The target is a haloacid dehalogenase-like hydrolase from Lachnospiraceae.

Target sequence: MQEKLKKIKVLFGDVDNTLLCLKMYNEAGKRIVGFEDANDWLKYNINNNAYIKCQAPRGVKNLIDDLHFNQGVKIYGLTECSNSFEYNSKYNRLRECYPGVFEHHGDLISTESRHKKVLIMKMIAERDGYNMDEIMFIDDSYTEIMEAFGAGILSMHTTEVMERFMK

Starting minibinder sequence: SLRLISITNPDGTISTEKEDTDVLKNGIVDFDDIFGGEDDEMTPEQFESATKQLKFASKADDLAKSKGKTLIFKKI

Folding the sequences together gives this model.
Amino acid sequence: MQEKLKKIKVLFGDVDNTLLCLKMYNEAGKRIVGFEDANDWLKYNINNNAYIKCQAPRGVKNLIDDLHFNQGVKIYGLTECSNSFEYNSKYNRLRECYPGVFEHHGDLISTESRHKKVLIMKMIAERDGYNMDEIMFIDDSYTEIMEAFGAGILSMHTTEVMERFMK
Amino acid sequence: SLRLISITNPDGTISTEKEDTDVLKNGIVDFDDIFGGEDDEMTPEQFESATKQLKFASKADDLAKSKGKTLIFKKI
Repeated sequence: MQEKLKKIKVLFGDVDNTLLCLKMYNEAGKRIVGFEDANDWLKYNINNNAYIKCQAPRGVKNLIDDLHFNQGVKIYGLTECSNSFEYNSKYNRLRECYPGVFEHHGDLISTESRHKKVLIMKMIAERDGYNMDEIMFIDDSYTEIMEAFGAGILSMHTTEVMERFMK
Repeated sequence: SLRLISITNPDGTISTEKEDTDVLKNGIVDFDDIFGGEDDEMTPEQFESATKQLKFASKADDLAKSKGKTLIFKKI
């Protein structure tokens, strides 16, 4: 693992429950862990801004800060946003939680649909001249992780990032 | 910028199927143009424009995946 990390020049990270730990509460003050209906999510986020109180998980922040500031790794958020409000909310909170890491809107990339993250990573690799063994991907979806792993990308589930980098 | 230049068969040859060659038209993507905005928040119009180019790439990706083929992009 350490030898593979030394080769990394770019990292793409999912936002929801990866770069940012969502903290959502209902009207009774009880924790909300998810929504079954996408319309309920959109309504909640517009009314409450789900990102304003979320925080970077410590293990993820340790990894991101180490790669970016000590190894010069370029960091992208790679996420699905339904609208400009969600995009802006994520971007603004990422700037607050990761000072000096997310500095331009191009540092947060929104996909149009699920399962397009490998497509985006390969396009950026072609644009910037990255080899596949220079790319790292972190996400809390095992199906997204399996796709990136199958493409030859160093892929790590959020729980593994926390296990390895909490210190 | 990137241009989608081919859809490639599993054997490495370039596909000549009409459906595959039709998706190559106007296949330019520029991530700096899409999300390279400045300090202000994105408007709904800017966000829609920023993701517009990716709709083409996404459709081409869906087509290639459905046939077990691959996309080739090149920097321009």

All structures and binding outcomes described here are computed predictions, not measurements.

The first variant gives the binder methionine in place of Phe35, tryptophan in place of Ser58 and glutamine in place of Asp61. Phe35 rests against target Tyr87, Ile109 and Ser110, Ser58 hydrogen-bonds to target Lys116 through a backbone contact, and Asp61 forms a salt bridge with that lysine. The predicted interaction suffers greatly, and the starting design remains the current lead. No reliable complex emerges; the lost ring, added bulk and lost charge could each contribute.

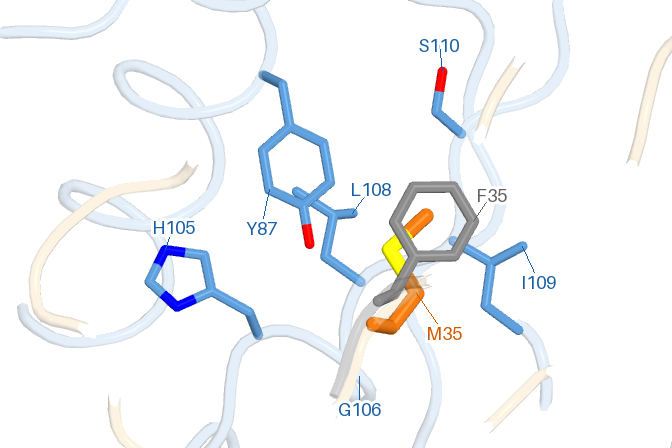
Methionine in place of Phe35 near target Tyr87, Ile109 and Ser110, with the old side chain gray, the new one orange and target residues blue. The close-ups each come from a single predicted structure, whose polar contacts are dashed; the description keeps to bonds found in a majority of the models.

The second variant has serine in place of Gly36, tyrosine in place of Lys55 and histidine in place of Lys75. Gly36 grazes target Gly106, Lys55 lies against target Glu112, and Lys75 meets target Glu126 and Arg127. The predicted outcome is a large loss of binding. The binder's position becomes uncertain, perhaps because both lysines suited their acidic neighbors.

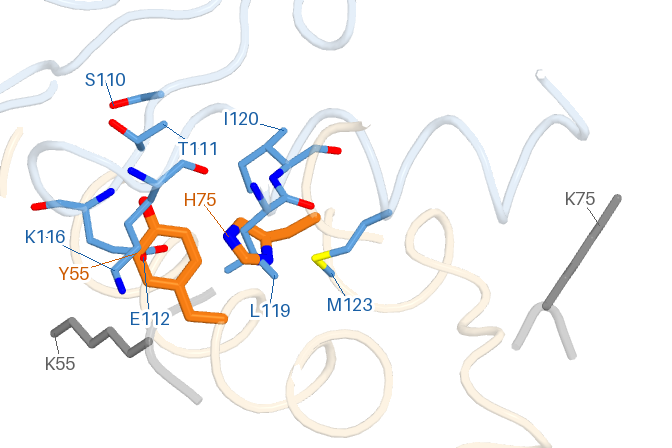
Histidine in place of Lys75 and tyrosine in place of Lys55, overlaid on the earlier pose with target Glu112, Lys116 and Met123.

Next come glutamate in place of Leu2, which contacts target Met123, Glu126 and Arg127, and aspartate in place of Glu41, which touches target Asn88 and hydrogen-bonds to Asn92. Per the model, the pair probably lowers affinity sharply. No dependable pose is found. A new negative charge near Glu126 may be unwelcome, and the shorter aspartate may fall short of Asn92.

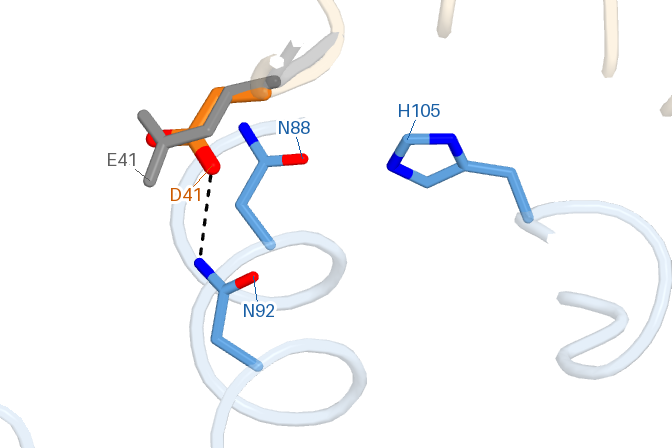
Aspartate in place of Glu41, with target Asn88, Asn92 and His105.

The fourth variant carries isoleucine in place of Glu41, glutamate in place of Lys65 and glutamine in place of Leu71. Glu41 faces the same target asparagines, Lys65 sits near the like-charged target Lys116, and Leu71 brushes target Leu119. The modelled interaction suffers badly, with no settled arrangement. Any relief of charge repulsion is apparently outweighed, possibly because isoleucine's side chain cannot hydrogen-bond or glutamine disturbs the binder's own packing.

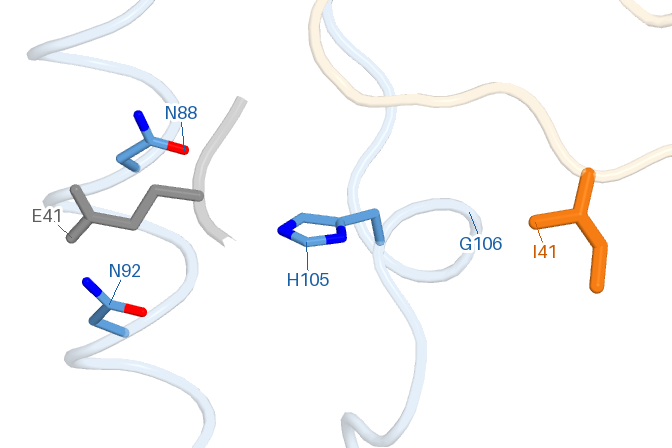
Isoleucine in place of Glu41, overlaid on the earlier pose with target Asn88 and Asn92.

Another combines tyrosine in place of Glu38, valine in place of Phe47 and lysine in place of Leu54. Glu38 makes a backbone hydrogen bond with target His105, Phe47 covers target Cys81, Asn83, Ser84, Tyr87 and Ser110, and Leu54 leans on target Ile120. The computed outcome is a severe loss of binding. The complex is unresolved, but valine plausibly covers too little surface, and lysine brings charge to a hydrophobic contact.

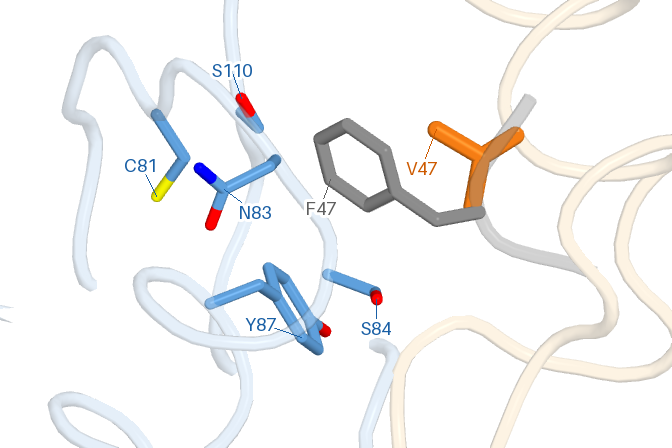
Valine in place of Phe47, overlaid on the earlier pose with target Cys81, Ser84 and Tyr87.

The sixth variant places glutamate at both Asp61, which pairs with target Lys116 and touches Leu119, and Lys74, which only skims target Glu126. Per the model, this probably does not alter affinity, and the current lead stands. Glu61 keeps the salt bridge and the Leu119 contact, while Glu74 stays peripheral. Lys116 seems to accept an acid of either length.

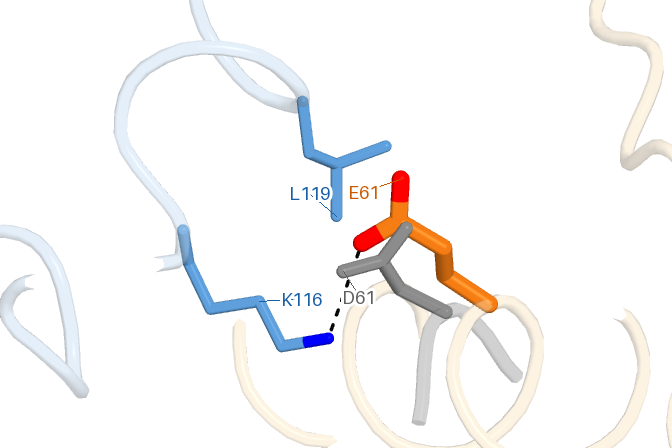
Glutamate in place of Asp61, with target Lys116 and Leu119.

Methionine then appears in place of both Leu2, beside target Met123, Glu126 and Arg127, and Phe47, over the target patch around Tyr87. The predicted interaction suffers heavily, and the binder cannot be placed with confidence. Both positions stay hydrophobic, so shape may matter: a flexible chain is an imperfect substitute for a flat ring.

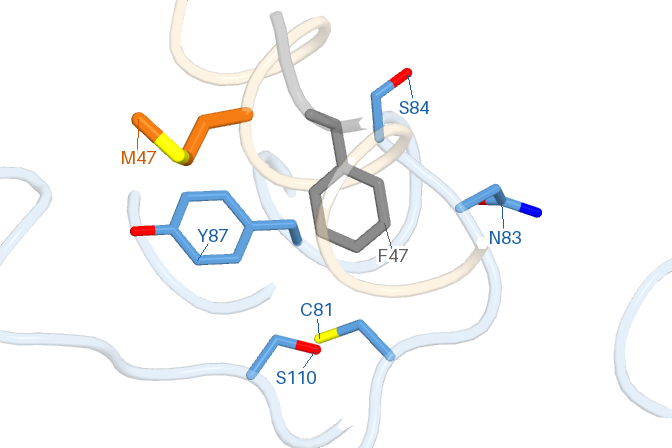
Methionine in place of Phe47, overlaid on the earlier pose with target Cys81, Ser84 and Tyr87.

The eighth variant has threonine in place of Val29, phenylalanine in place of Met42 and tryptophan in place of Leu54. The original residues contact target Met123, Tyr87 and Ile120, respectively, and Met42 also makes a backbone hydrogen bond with target Asn88. The expected outcome is a large loss of binding. No clear pose results; the larger rings may crowd the interface, or threonine may be too polar for Met123.

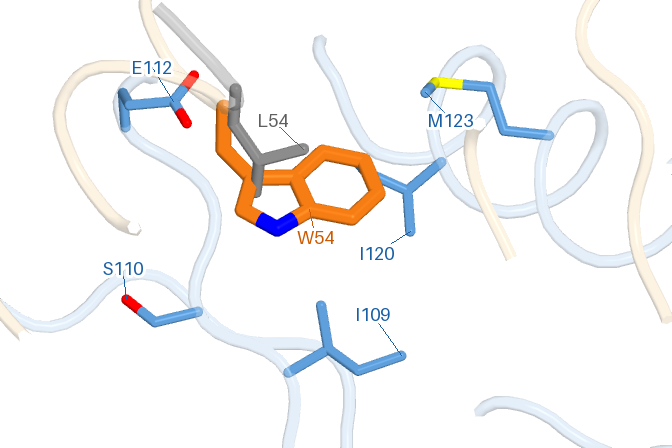
Tryptophan in place of Leu54, overlaid on the earlier pose with target Ile120 and Met123.

The following variant takes lysine in place of Phe35, phenylalanine in place of Pro44 and aspartate in place of Ser58. Phe35 lies against target Tyr87 and Ile109, Pro44 grazes target Ser84, and Ser58 meets target Lys116. Per the model, these mutations probably lower affinity drastically. The binding mode is uncertain, though the cost of burying lysine against nonpolar surface could exceed any attraction between Asp58 and Lys116.

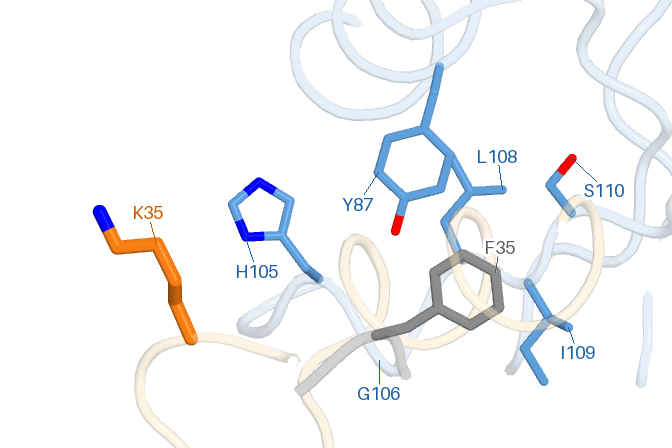
Lysine in place of Phe35, overlaid on the earlier pose with target Tyr87, Ile109 and Ser110.

The tenth has asparagine in place of Gly37, tyrosine in place of Leu54 and asparagine in place of Lys74. Leu54 contacts target Ile120, whereas Gly37 and Lys74 merely brush target His105 and Glu126. The predicted interaction suffers, so the starting design is still the current lead. Tyr54 keeps Ile120 and reaches target Thr111 and Glu112, binder Arg3 pairs with Glu126, and binder Leu2 leaves the interface. The added contacts evidently bring no net gain, perhaps because the ring fits less well than leucine.

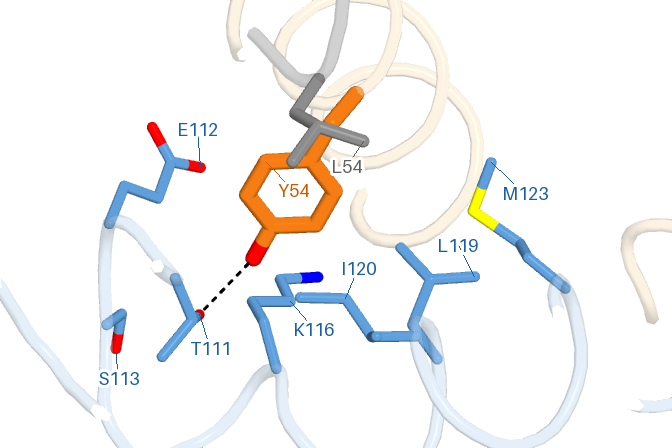
Tyrosine in place of Leu54, with target Thr111, Glu112 and Ile120.

Next are leucine in place of Val23, threonine in place of Ile72 and valine in place of Ile76, all at positions without steady target contact. The predicted outcome is a gain in binding, and this variant becomes the current lead. The new residues also stay clear of the target, but binder Asp39 gains a salt bridge with target Arg95. The effect is presumably indirect, through the binder's own structure.

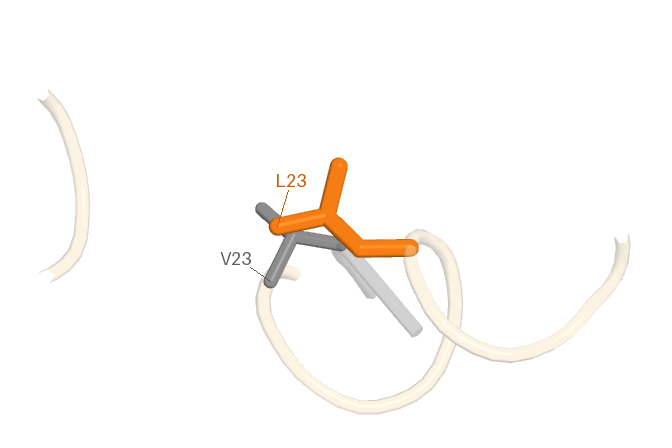
Leucine in place of Val23, with no target residue near enough to draw.

On this background come serine in place of Thr43, alanine in place of Pro44 and asparagine in place of Thr51. The first two positions graze target Ser84, and Thr51 has no stable partner. Per the model, the set probably boosts affinity, and it is carried forward. Asn51 lightly touches target Ser110 and Glu112. Binder Phe35 gains target Ile120 and Met123, and binder Phe31 gains target Arg127, while binder Leu2 loses its contacts. Mutations around the start of the binder's third helix may let these rings settle more closely on the target.

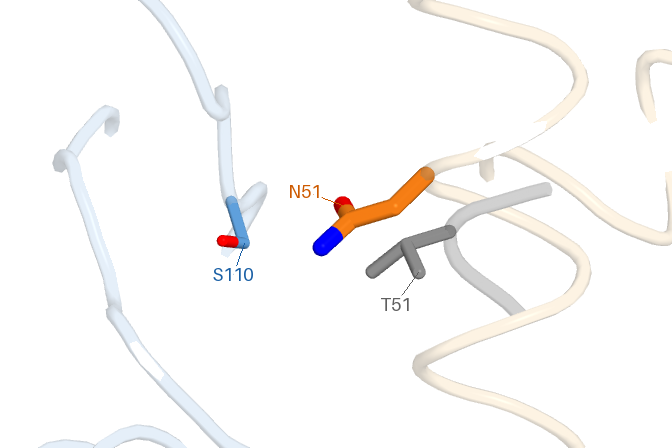
Asparagine in place of Thr51, with target Ser110.

The thirteenth variant has valine in place of Ala44, arginine in place of Lys55 and lysine in place of Phe73. Ala44 skims target Ser84, Lys55 now forms a salt bridge with target Glu112, and Phe73 rests on target Leu119 and Met123. The modelled interaction suffers greatly, leaving no trustworthy pose. Since arginine preserves the charge, trading a hydrophobic ring for lysine is the likeliest cause, though it is not tested alone.

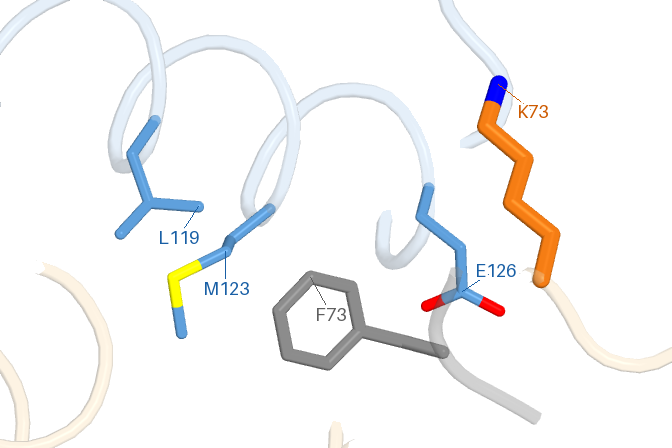
Lysine in place of Phe73, overlaid on the earlier pose with target Leu119, Met123 and Glu126.

Lysine in place of Leu4 and valine in place of Thr8 alter the binder's first strand, where neither original residue steadily touches the target. The computed outcome is a gain in binding, making this the current lead. Neither replacement engages the target, so contacts do not explain the result.

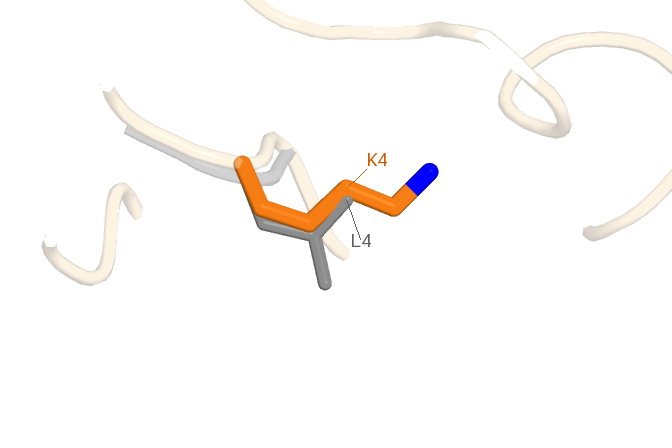
Lysine in place of Leu4, with no target residue close enough to show.

The next variant has tryptophan in place of Phe35, asparagine in place of Asp40 and tyrosine in place of Met42. Phe35 now contacts target Ile109, Ile120, Met123 and Ile124, Asp40 brushes target His105, and Met42 engages target Tyr87, Asn88 and His105. Per the model, these mutations probably lower affinity steeply. The binder shifts: Trp35 and Leu54 lose target Ile120, Tyr42 keeps only Tyr87, and binder Phe73 loses its backbone hydrogen bond with target Glu126. The larger side chains may prevent close seating.

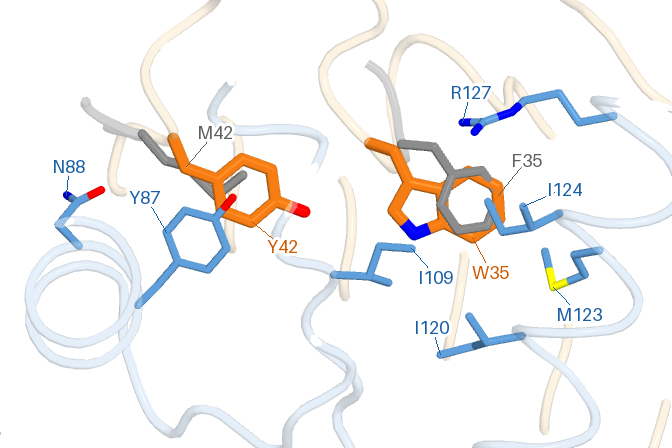
Tryptophan in place of Phe35 and tyrosine in place of Met42, with target Tyr87, Ile109 and Met123.

Leucine in place of Phe35 is then paired with tyrosine in place of Met42, again altering the residues that face the target's isoleucines and Tyr87. The predicted interaction suffers, though less than with the preceding variant. Tyr42 retains methionine's contacts here, so it need not disrupt them by itself. Leu35 keeps target Met123 and Ile124 and adds Arg127 but loses Ile109 and Ile120, suggesting that it underfills the site. Binder Phe73 again loses its hydrogen bond.

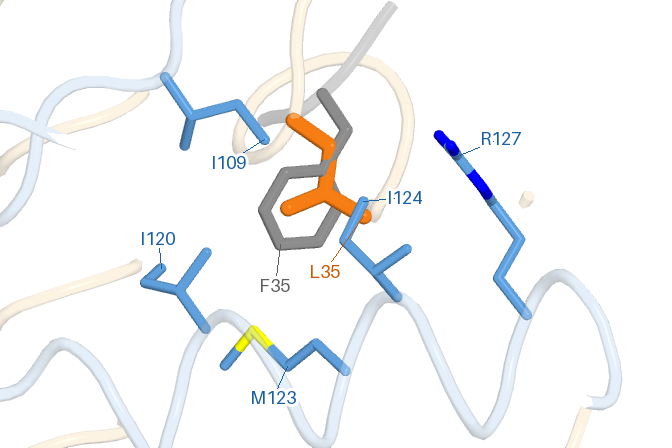
Leucine in place of Phe35, with target Ile109, Ile120, Met123 and Ile124.

A further variant carries tyrosine in place of Arg3, valine in place of Ile28 and aspartate in place of Glu38. Arg3 grazes target Glu126 and Arg127, Ile28 has no steady contact, and Glu38 skims target His104 and His105. The predicted outcome is no real change in binding, and the current lead is kept. Tyr3 lies against Glu126 and Arg127, perhaps offsetting the loss of binder Phe73's hydrogen bond, while Asp38 remains marginal.

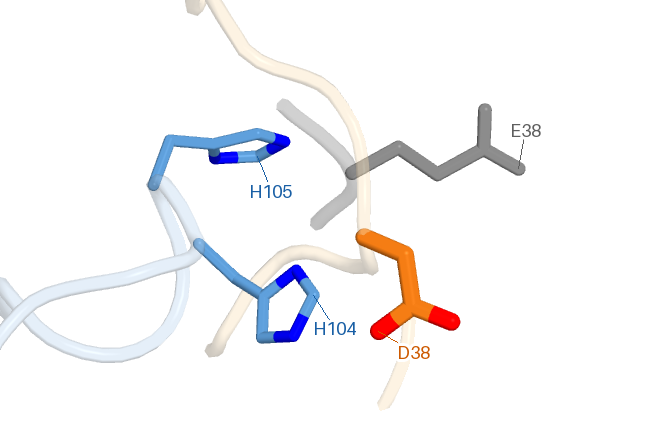
Aspartate in place of Glu38, with target His104 and His105.

The best design overall is the fourteenth variant, which carries Lys4, Val8, Leu23, Ser43, Ala44, Asn51, Thr72 and Val76. It has a confidently modelled interface and is predicted to bind far better than the starting design.

Final sequence: SLRKISIVNPDGTISTEKEDTDLLKNGIVDFDDIFGGEDDEMSAEQFESANKQLKFASKADDLAKSKGKTLTFKKV

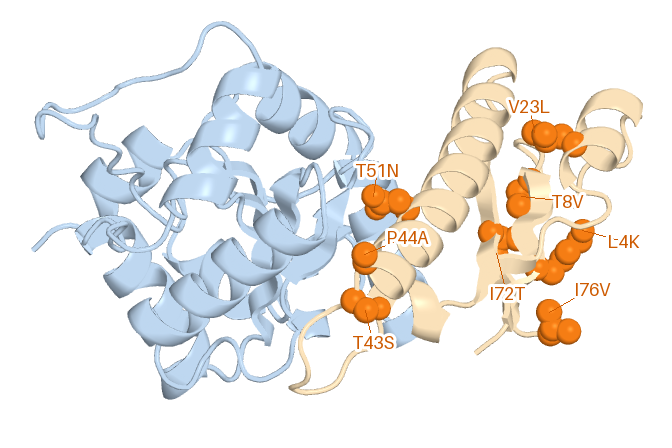
The final complex, with the target pale blue, the binder pale orange and side chains that differ from the start as orange spheres.

For this target, the predictions favor well-fitted hydrophobic side chains with complementary charges beside them. Binder Phe31, Phe35, Leu54 and Phe73 cover the surface formed by target Ile109, Leu119, Ile120, Met123 and Ile124, while binder Met42 and Phe47 cover the region around target Tyr87, with Glu41 against target Asn88. Acids at binder positions 61 and 62 pair with target Lys116, with aspartate or glutamate serving at 61, and a small serine at 58 sits alongside. Binder Lys55 pairs with target Glu112.

The predictions argue against putting charge into the hydrophobic contacts, replacing Phe35 or Phe47, or enlarging Leu54, although these mutations always came with others and their separate effects are uncertain. They favor preserving the central contacts and adjusting the rim and the positions away from the target, where all the retained mutations lie.